# Binder design against U20-hexatoxin-Hi1a

Target, U20-hexatoxin-Hi1a: MYQFLIIVILAAFVNGAQEKTECQQHRERETRSRAPLPLRLIPECDENGEYKPLQCFKDSKFCACWDKTGQPMTEPKQGIKACECIVQRETVQKIRGLIGAFTPQCEEDGKYSKMQCHGSTGHCWCVEQVSGRNVTAPVRGRLEC

Starting minibinder: MKEMVEGMIEYIFAREKTAARANHFLKTLVLAMEPLAETEQQRRDIKQLVKEAKERIEAMKRAEQ

Predicted complex (target, then binder):
Amino acid sequence: MYQFLIIVILAAFVNGAQEKTECQQHRERETRSRAPLPLRLIPECDENGEYKPLQCFKDSKFCACWDKTGQPMTEPKQGIKACECIVQRETVQKIRGLIGAFTPQCEEDGKYSKMQCHGSTGHCWCVEQVSGRNVTAPVRGRLEC
Amino acid sequence: MKEMVEGMIEYIFAREKTAARANHFLKTLVLAMEPLAETEQQRRDIKQLVKEAKERIEAMKRAEQ
């Protein structure tokens, strides 16, 4: 029985698994570190090894939204539960040439507001609050979510 | 309290290499430590240390440009 396919698959996984990303290296350093408790943040990395948006200090209620390169996009704050809305909003705001573009509405905890409206078109729709996935089609005017 | 906060600030700068990250951790340190200050002198010491740390962060920002 020839094992070429198994060798190719293992080589690909070994290369990916052995090369830790910046986030994964950062996480390992912080896991071993003796950081003072107020400063202890062990980065969360996604399945691709990039920084997850929501980053929380280990022994406190303070969290923030970080970009994929590990730079904070928000101040540290209590009560942040999600970052997808905040990341989208900040991205749109960085592109100042898109006047009239949709800017998502975010709750104080970072989740999407259940109803989203496009201010330029007057259309609104309902979304899932964590992901921002559309639940309804857009309609003109407000609706019950 | 002064020496502990000063040591934590030095830990931030030894570990964090961008102004954005250093500022992030400094803000978190202030949020955690200010409620623990029991005397006006402790609050004053924290304010002075934070002011000096912010000046270092501004220098980092300039070096990043």

Every structure and binding effect here is a computer prediction, not a measurement.

Mutant 1. Tryptophan in place of the binder's Ala20, with leucine in place of Arg21, is predicted to be severely damaging. Both original residues rest on target Pro72, and the arginine also meets target Trp66 and hydrogen-bonds to the Gly70 backbone. Leucine's side chain cannot make that bond, and tryptophan may crowd the site, but no reliable bound structure emerges to check this.

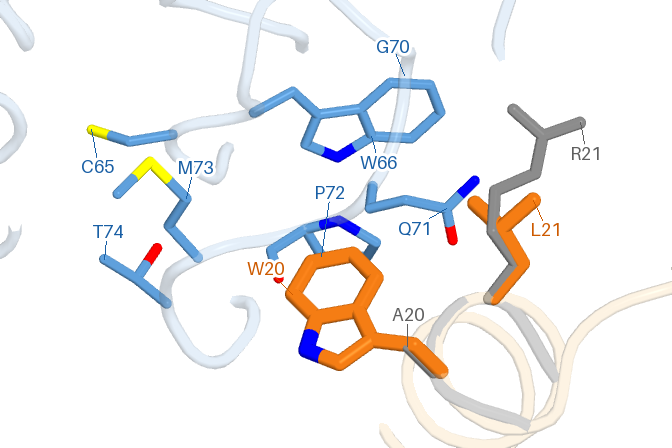
Tryptophan in place of Ala20 and leucine in place of Arg21, overlaid on the starting pose near target Trp66, Gly70 and Pro72, with old side chains gray, new ones orange and target residues blue. Only one of the repeated predictions is pictured each time, with dashes for its possible hydrogen bonds; the description keeps to bonds found in a majority of the models.

Mutant 2. With phenylalanine in place of Tyr11 and lysine in place of Arg15, the binder scores far above the starting design. Both first-helix positions keep their roles: the ring lies against target Ala35 and Pro36, and the positive charge pairs with target Glu30. Binder Glu16 now sits near that same negative charge, and binder Ala32 leaves target Pro38, so the contacts do not explain the gain. This mutant becomes the current lead.

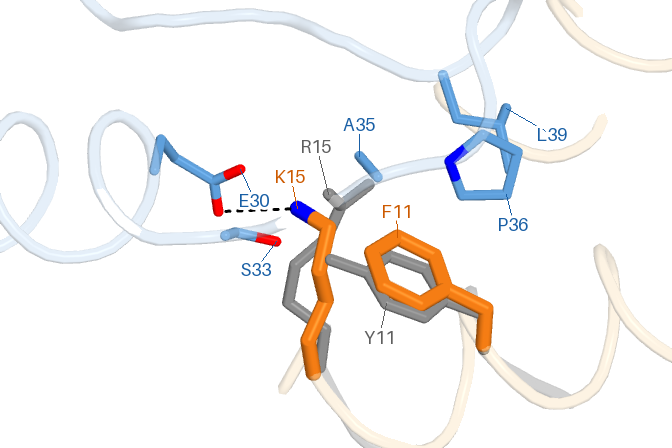
Phenylalanine in place of Tyr11 and lysine in place of Arg15, near target Glu30, Ala35 and Pro36.

Mutant 3. Tyrosine in place of both Met8 and Glu16 in the binder is predicted to destabilize the complex greatly. Removing the charge near target Glu30 should ease repulsion, but a rigid ring may fit target Pro36 and Pro38 less well than flexible methionine. The mutant's placement is too uncertain to tell.

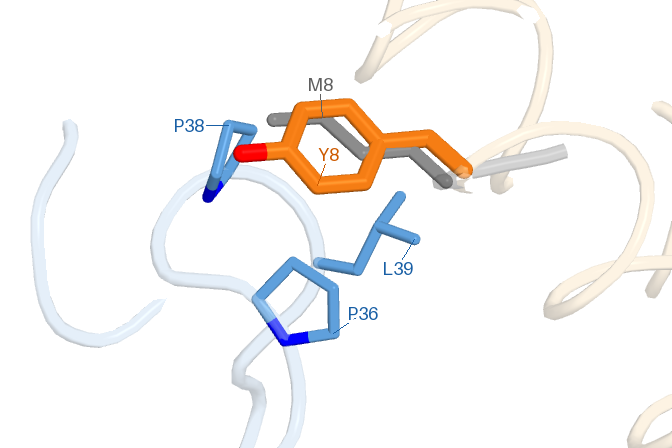
Tyrosine in place of Met8, near target Pro36, Pro38 and Leu39.

Mutant 4. Arginine in place of both Phe25 and Leu29, on the binder's second helix, makes predicted binding much weaker. Both original residues touch target Leu39, and the phenylalanine also reaches Leu41 and Phe57. No dependable pose results, plausibly because burying two charges against this hydrophobic patch is costly.

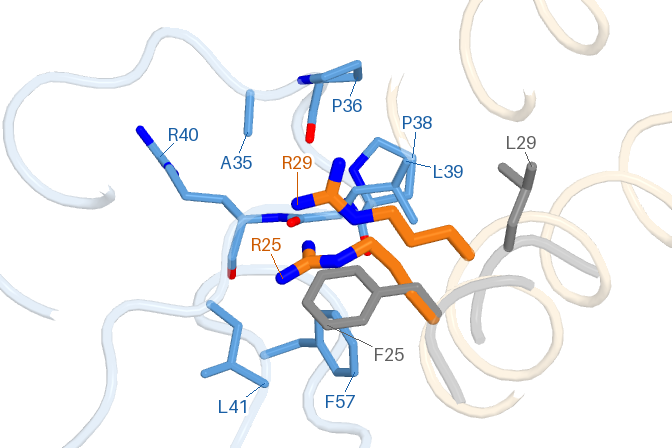
Arginine in place of Phe25 and Leu29, overlaid on the earlier pose near target Leu39, Leu41 and Phe57.

Mutant 5. The binder takes histidine in place of Lys27 and tryptophan in place of Leu31, and scores far below the current lead. The lysine forms a salt bridge with target Glu75, while the leucine sits on target Phe62 and Pro76. The new contacts are uncertain, but mostly neutral histidine probably loses the bridge, and tryptophan may be too bulky.

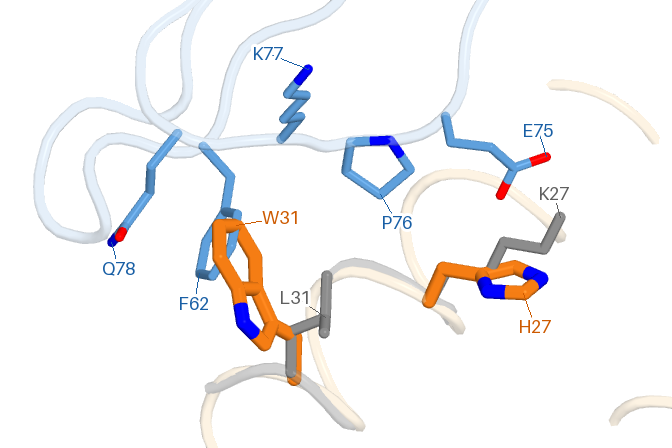
Histidine in place of Lys27 and tryptophan in place of Leu31, overlaid on the earlier pose near target Phe62, Glu75 and Pro76.

Mutant 6. Isoleucine in place of Lys27 and tyrosine in place of Leu31 are predicted to be very damaging. Isoleucine still touches target Glu75 and Pro76 but offers no charge, and tyrosine keeps target Phe62 while losing Pro76. Binder Thr28 also loses target Phe62. Both the missing salt bridge and the altered packing may contribute.

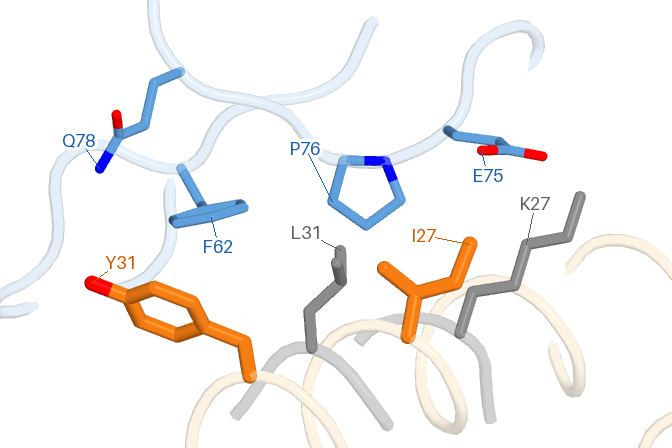
Isoleucine in place of Lys27 and tyrosine in place of Leu31, near target Phe62, Glu75 and Pro76.

Mutant 7. With threonine in place of the binder's Lys15 and histidine in place of its loop residue Thr18, predicted binding is far weaker. Short, neutral Thr15 gives up the salt bridge to target Glu30 and finds no lasting partner. His18 only grazes target Gln71, to which Thr18 hydrogen-bonds. Either loss could matter.

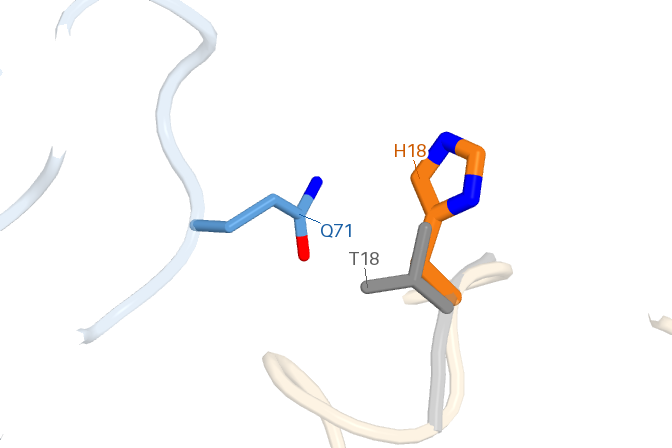
Histidine in place of Thr18, near target Gln71.

Mutant 8. Glutamine in place of binder Met8, with glutamate in place of Lys27, is predicted to destabilize the complex sharply. No trustworthy bound model results. Polar glutamine probably suits target Pro36 and Pro38 less well than methionine, and glutamate would turn attraction to target Glu75 into repulsion.

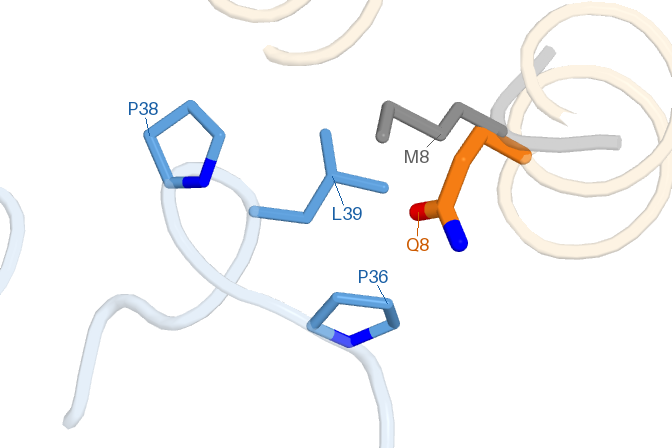
Glutamine in place of Met8, near target Pro36, Pro38 and Leu39.

Mutant 9. Tyrosine in place of Phe11 and leucine in place of His24 are predicted to be advantageous. The restored tyrosine adds target Leu39 to its contacts. Leucine keeps histidine's contacts with target Phe57, Pro72 and Pro76 and adds Ala64 and Trp66, suggesting that this pocket prefers a nonpolar occupant. Binder Arg21 also trades packing against target Trp66 for a hydrogen bond to Tyr51. Neither replacement is tested alone, and both carry forward in what is now the current lead.

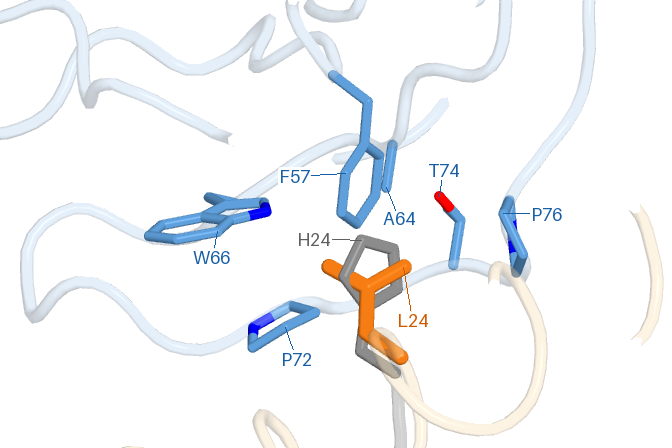
Leucine in place of His24, near target Phe57, Ala64, Trp66, Pro72 and Pro76.

Mutant 10. A binder with tryptophan in place of Phe25 and methionine in place of Thr28 scores below the current lead. Both keep their old partners, with tryptophan adding target Leu37 and Arg40 and methionine adding target Leu39. However, binder Met8, Ile12 and Leu24 lose target Pro36, Leu39 and Ala64, respectively. The extra bulk seems to disturb the fit elsewhere.

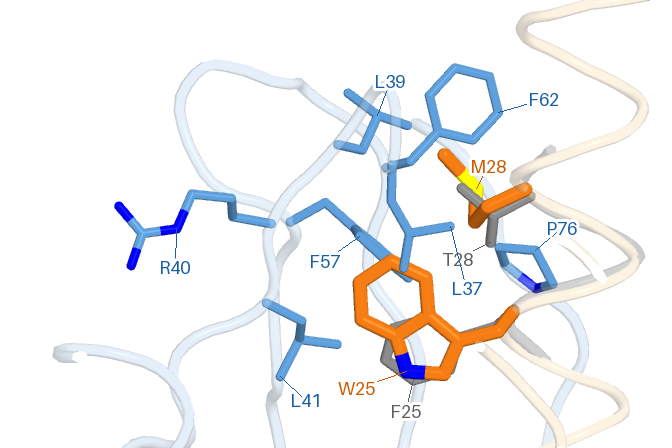
Tryptophan in place of Phe25 and methionine in place of Thr28, near target Leu37, Leu39, Arg40 and Phe57.

Mutant 11. Glutamine in place of binder Arg21 and tyrosine in place of Leu29 leave predicted binding much weaker. Glutamine may be too short for arginine's hydrogen bonds to target Tyr51 and Gly70, and tyrosine may not fit where leucine just brushes target Pro38 and Leu39. Without a reliable structure, both ideas remain guesses.

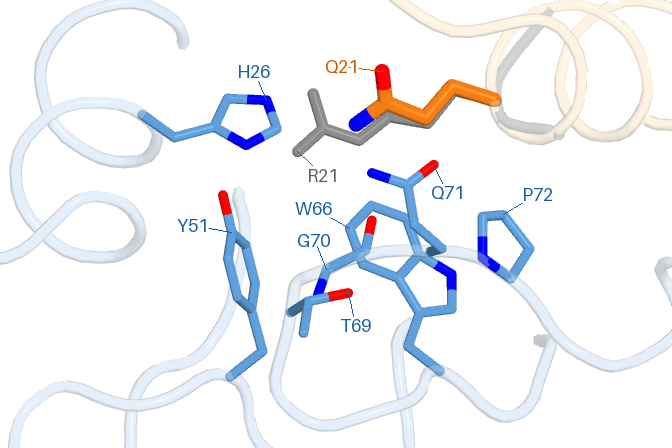
Glutamine in place of Arg21, overlaid on the earlier pose near target Tyr51, Gly70 and Pro72.

Mutant 12. Valine in place of Phe25, together with histidine in place of Lys27, is predicted to be highly damaging. The smaller valine retains target Leu39 and Leu41 but no longer reaches Phe57. Histidine lies against target Phe62 and Pro76, without the Glu75 salt bridge. A new hydrogen bond from binder Asn23 to that glutamate apparently cannot compensate.

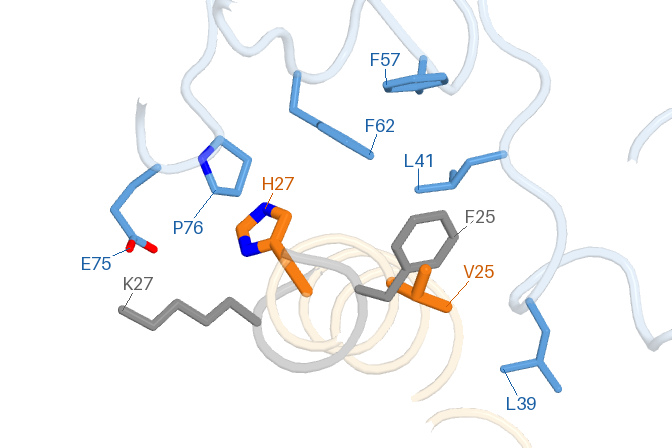
Valine in place of Phe25 and histidine in place of Lys27, near target Leu39, Phe57, Phe62 and Glu75.

Mutant 13. Given threonine in place of Arg21 and histidine in place of Lys27, the binder scores far below the current lead. Threonine keeps target Pro72 but loses the hydrogen bonds to Tyr51 and Gly70. Histidine does hydrogen-bond to target Glu75 here, though this is probably a poor substitute for a charge pair.

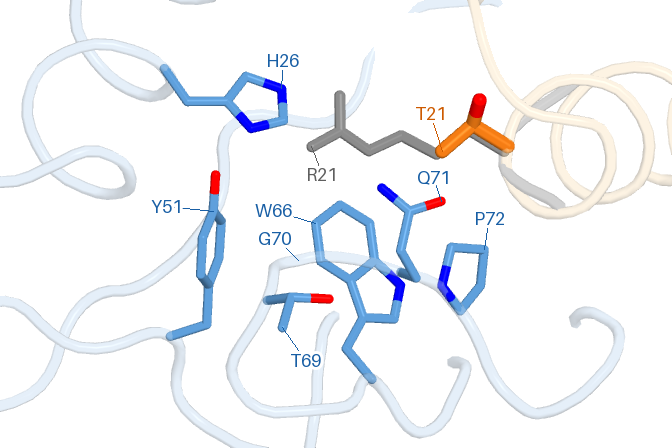
Threonine in place of Arg21, near target Tyr51, Gly70 and Pro72.

Mutant 14. Lysine in place of Phe25 and asparagine in place of Thr28 are predicted to destabilize the complex. The new lysine pairs with target Glu30, but binder Lys15 loses that same bridge. Asparagine hydrogen-bonds to target Asp59, Ser60 and the Pro38 backbone. These polar gains seem not to repay the packing the two positions lose on target Leu41, Phe62 and Pro76, perhaps because polar groups must first shed water.

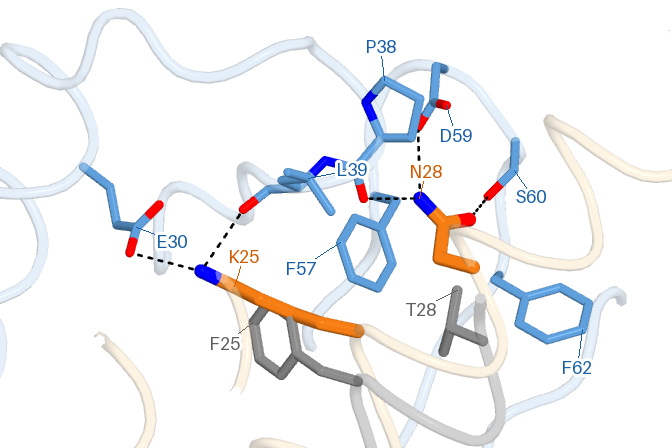
Lysine in place of Phe25 and asparagine in place of Thr28, near target Glu30, Pro38, Asp59 and Ser60.

Mutant 15. With histidine in place of Lys27 and asparagine in place of Thr28, predicted binding is weaker. The salt bridge to target Glu75 becomes a hydrogen bond, and asparagine exchanges packing on target Phe62 and Pro76 for bonds to Ser60 and the Pro38 backbone. Binder Arg21 also loses target Tyr51. Again, new hydrogen bonds appear not to cover the losses.

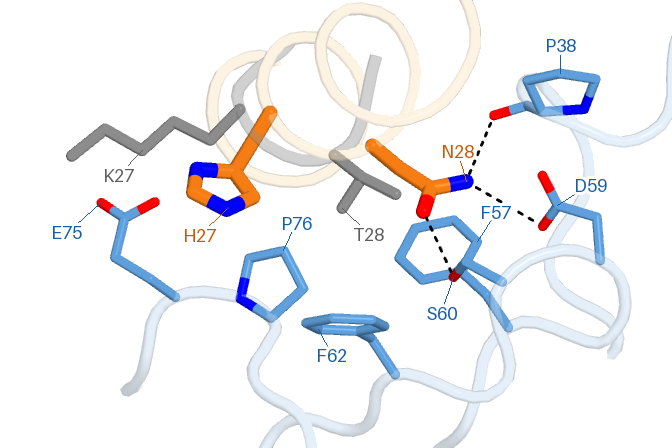
Histidine in place of Lys27 and asparagine in place of Thr28, near target Pro38, Ser60 and Glu75.

Mutant 16. Phenylalanine in place of Leu24 and methionine in place of Thr28 are predicted to be tolerated, with essentially no change. They add contacts with target Leu41 and Leu39, respectively, while binder Arg21 loses its bond to target Tyr51, so the effects may cancel. This also hints that tryptophan is the more troublesome replacement in mutant 10. The current lead stays.

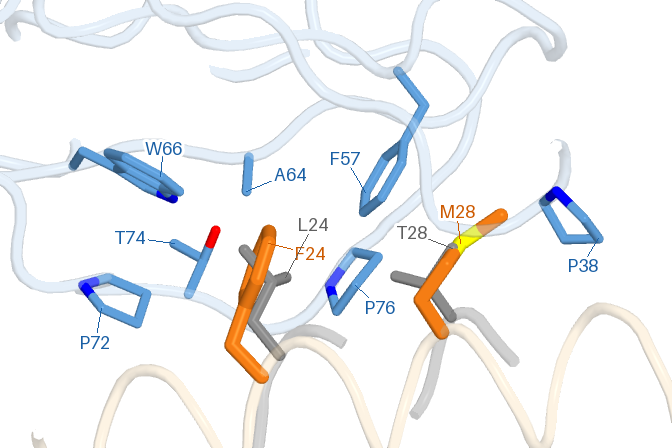
Phenylalanine in place of Leu24 and methionine in place of Thr28, near target Phe57, Trp66 and Pro76.

The best design overall is mutant 9, which scores far above the start and differs from it only by lysine in place of Arg15 and leucine in place of His24.

Final sequence: MKEMVEGMIEYIFAKEKTAARANLFLKTLVLAMEPLAETEQQRRDIKQLVKEAKERIEAMKRAEQ

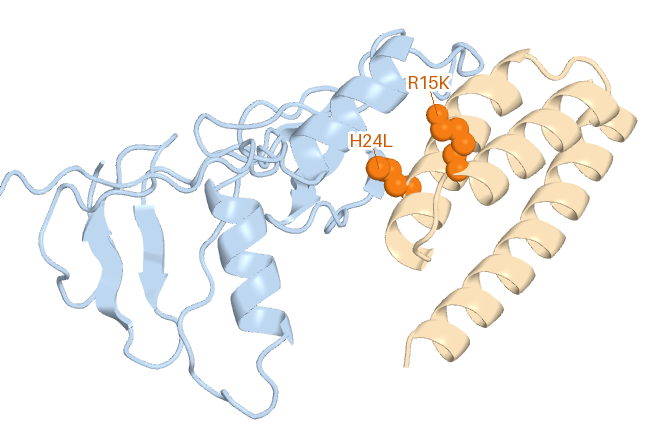
The final complex, with the target pale blue, the binder pale orange, and binder Lys15 and Leu24 as orange spheres.

The predictions favor a largely nonpolar center on the binder's second helix: leucine, or perhaps phenylalanine, at position 24 against target Phe57, Ala64 and Trp66; Phe25 against target Leu39, Leu41 and Phe57; and Thr28 and Leu31 over target Phe62 and Pro76. On the first helix, Met8, an aromatic residue at 11 and Ile12 cover the target loop from Ala35 to Leu39.

Around this center, they favor binder Lys15 and Lys27 opposite target Glu30 and Glu75, with hydrogen bonds from binder Thr18 to target Gln71 and from binder Arg21 to target Tyr51 and Gly70. They disfavor removing these polar links, trading central packing for charges or hydrogen bonds, and adding larger rings at binder positions 8, 20, 25, 29 or 31. Because every mutant carries two replacements, each single-position preference remains an inference.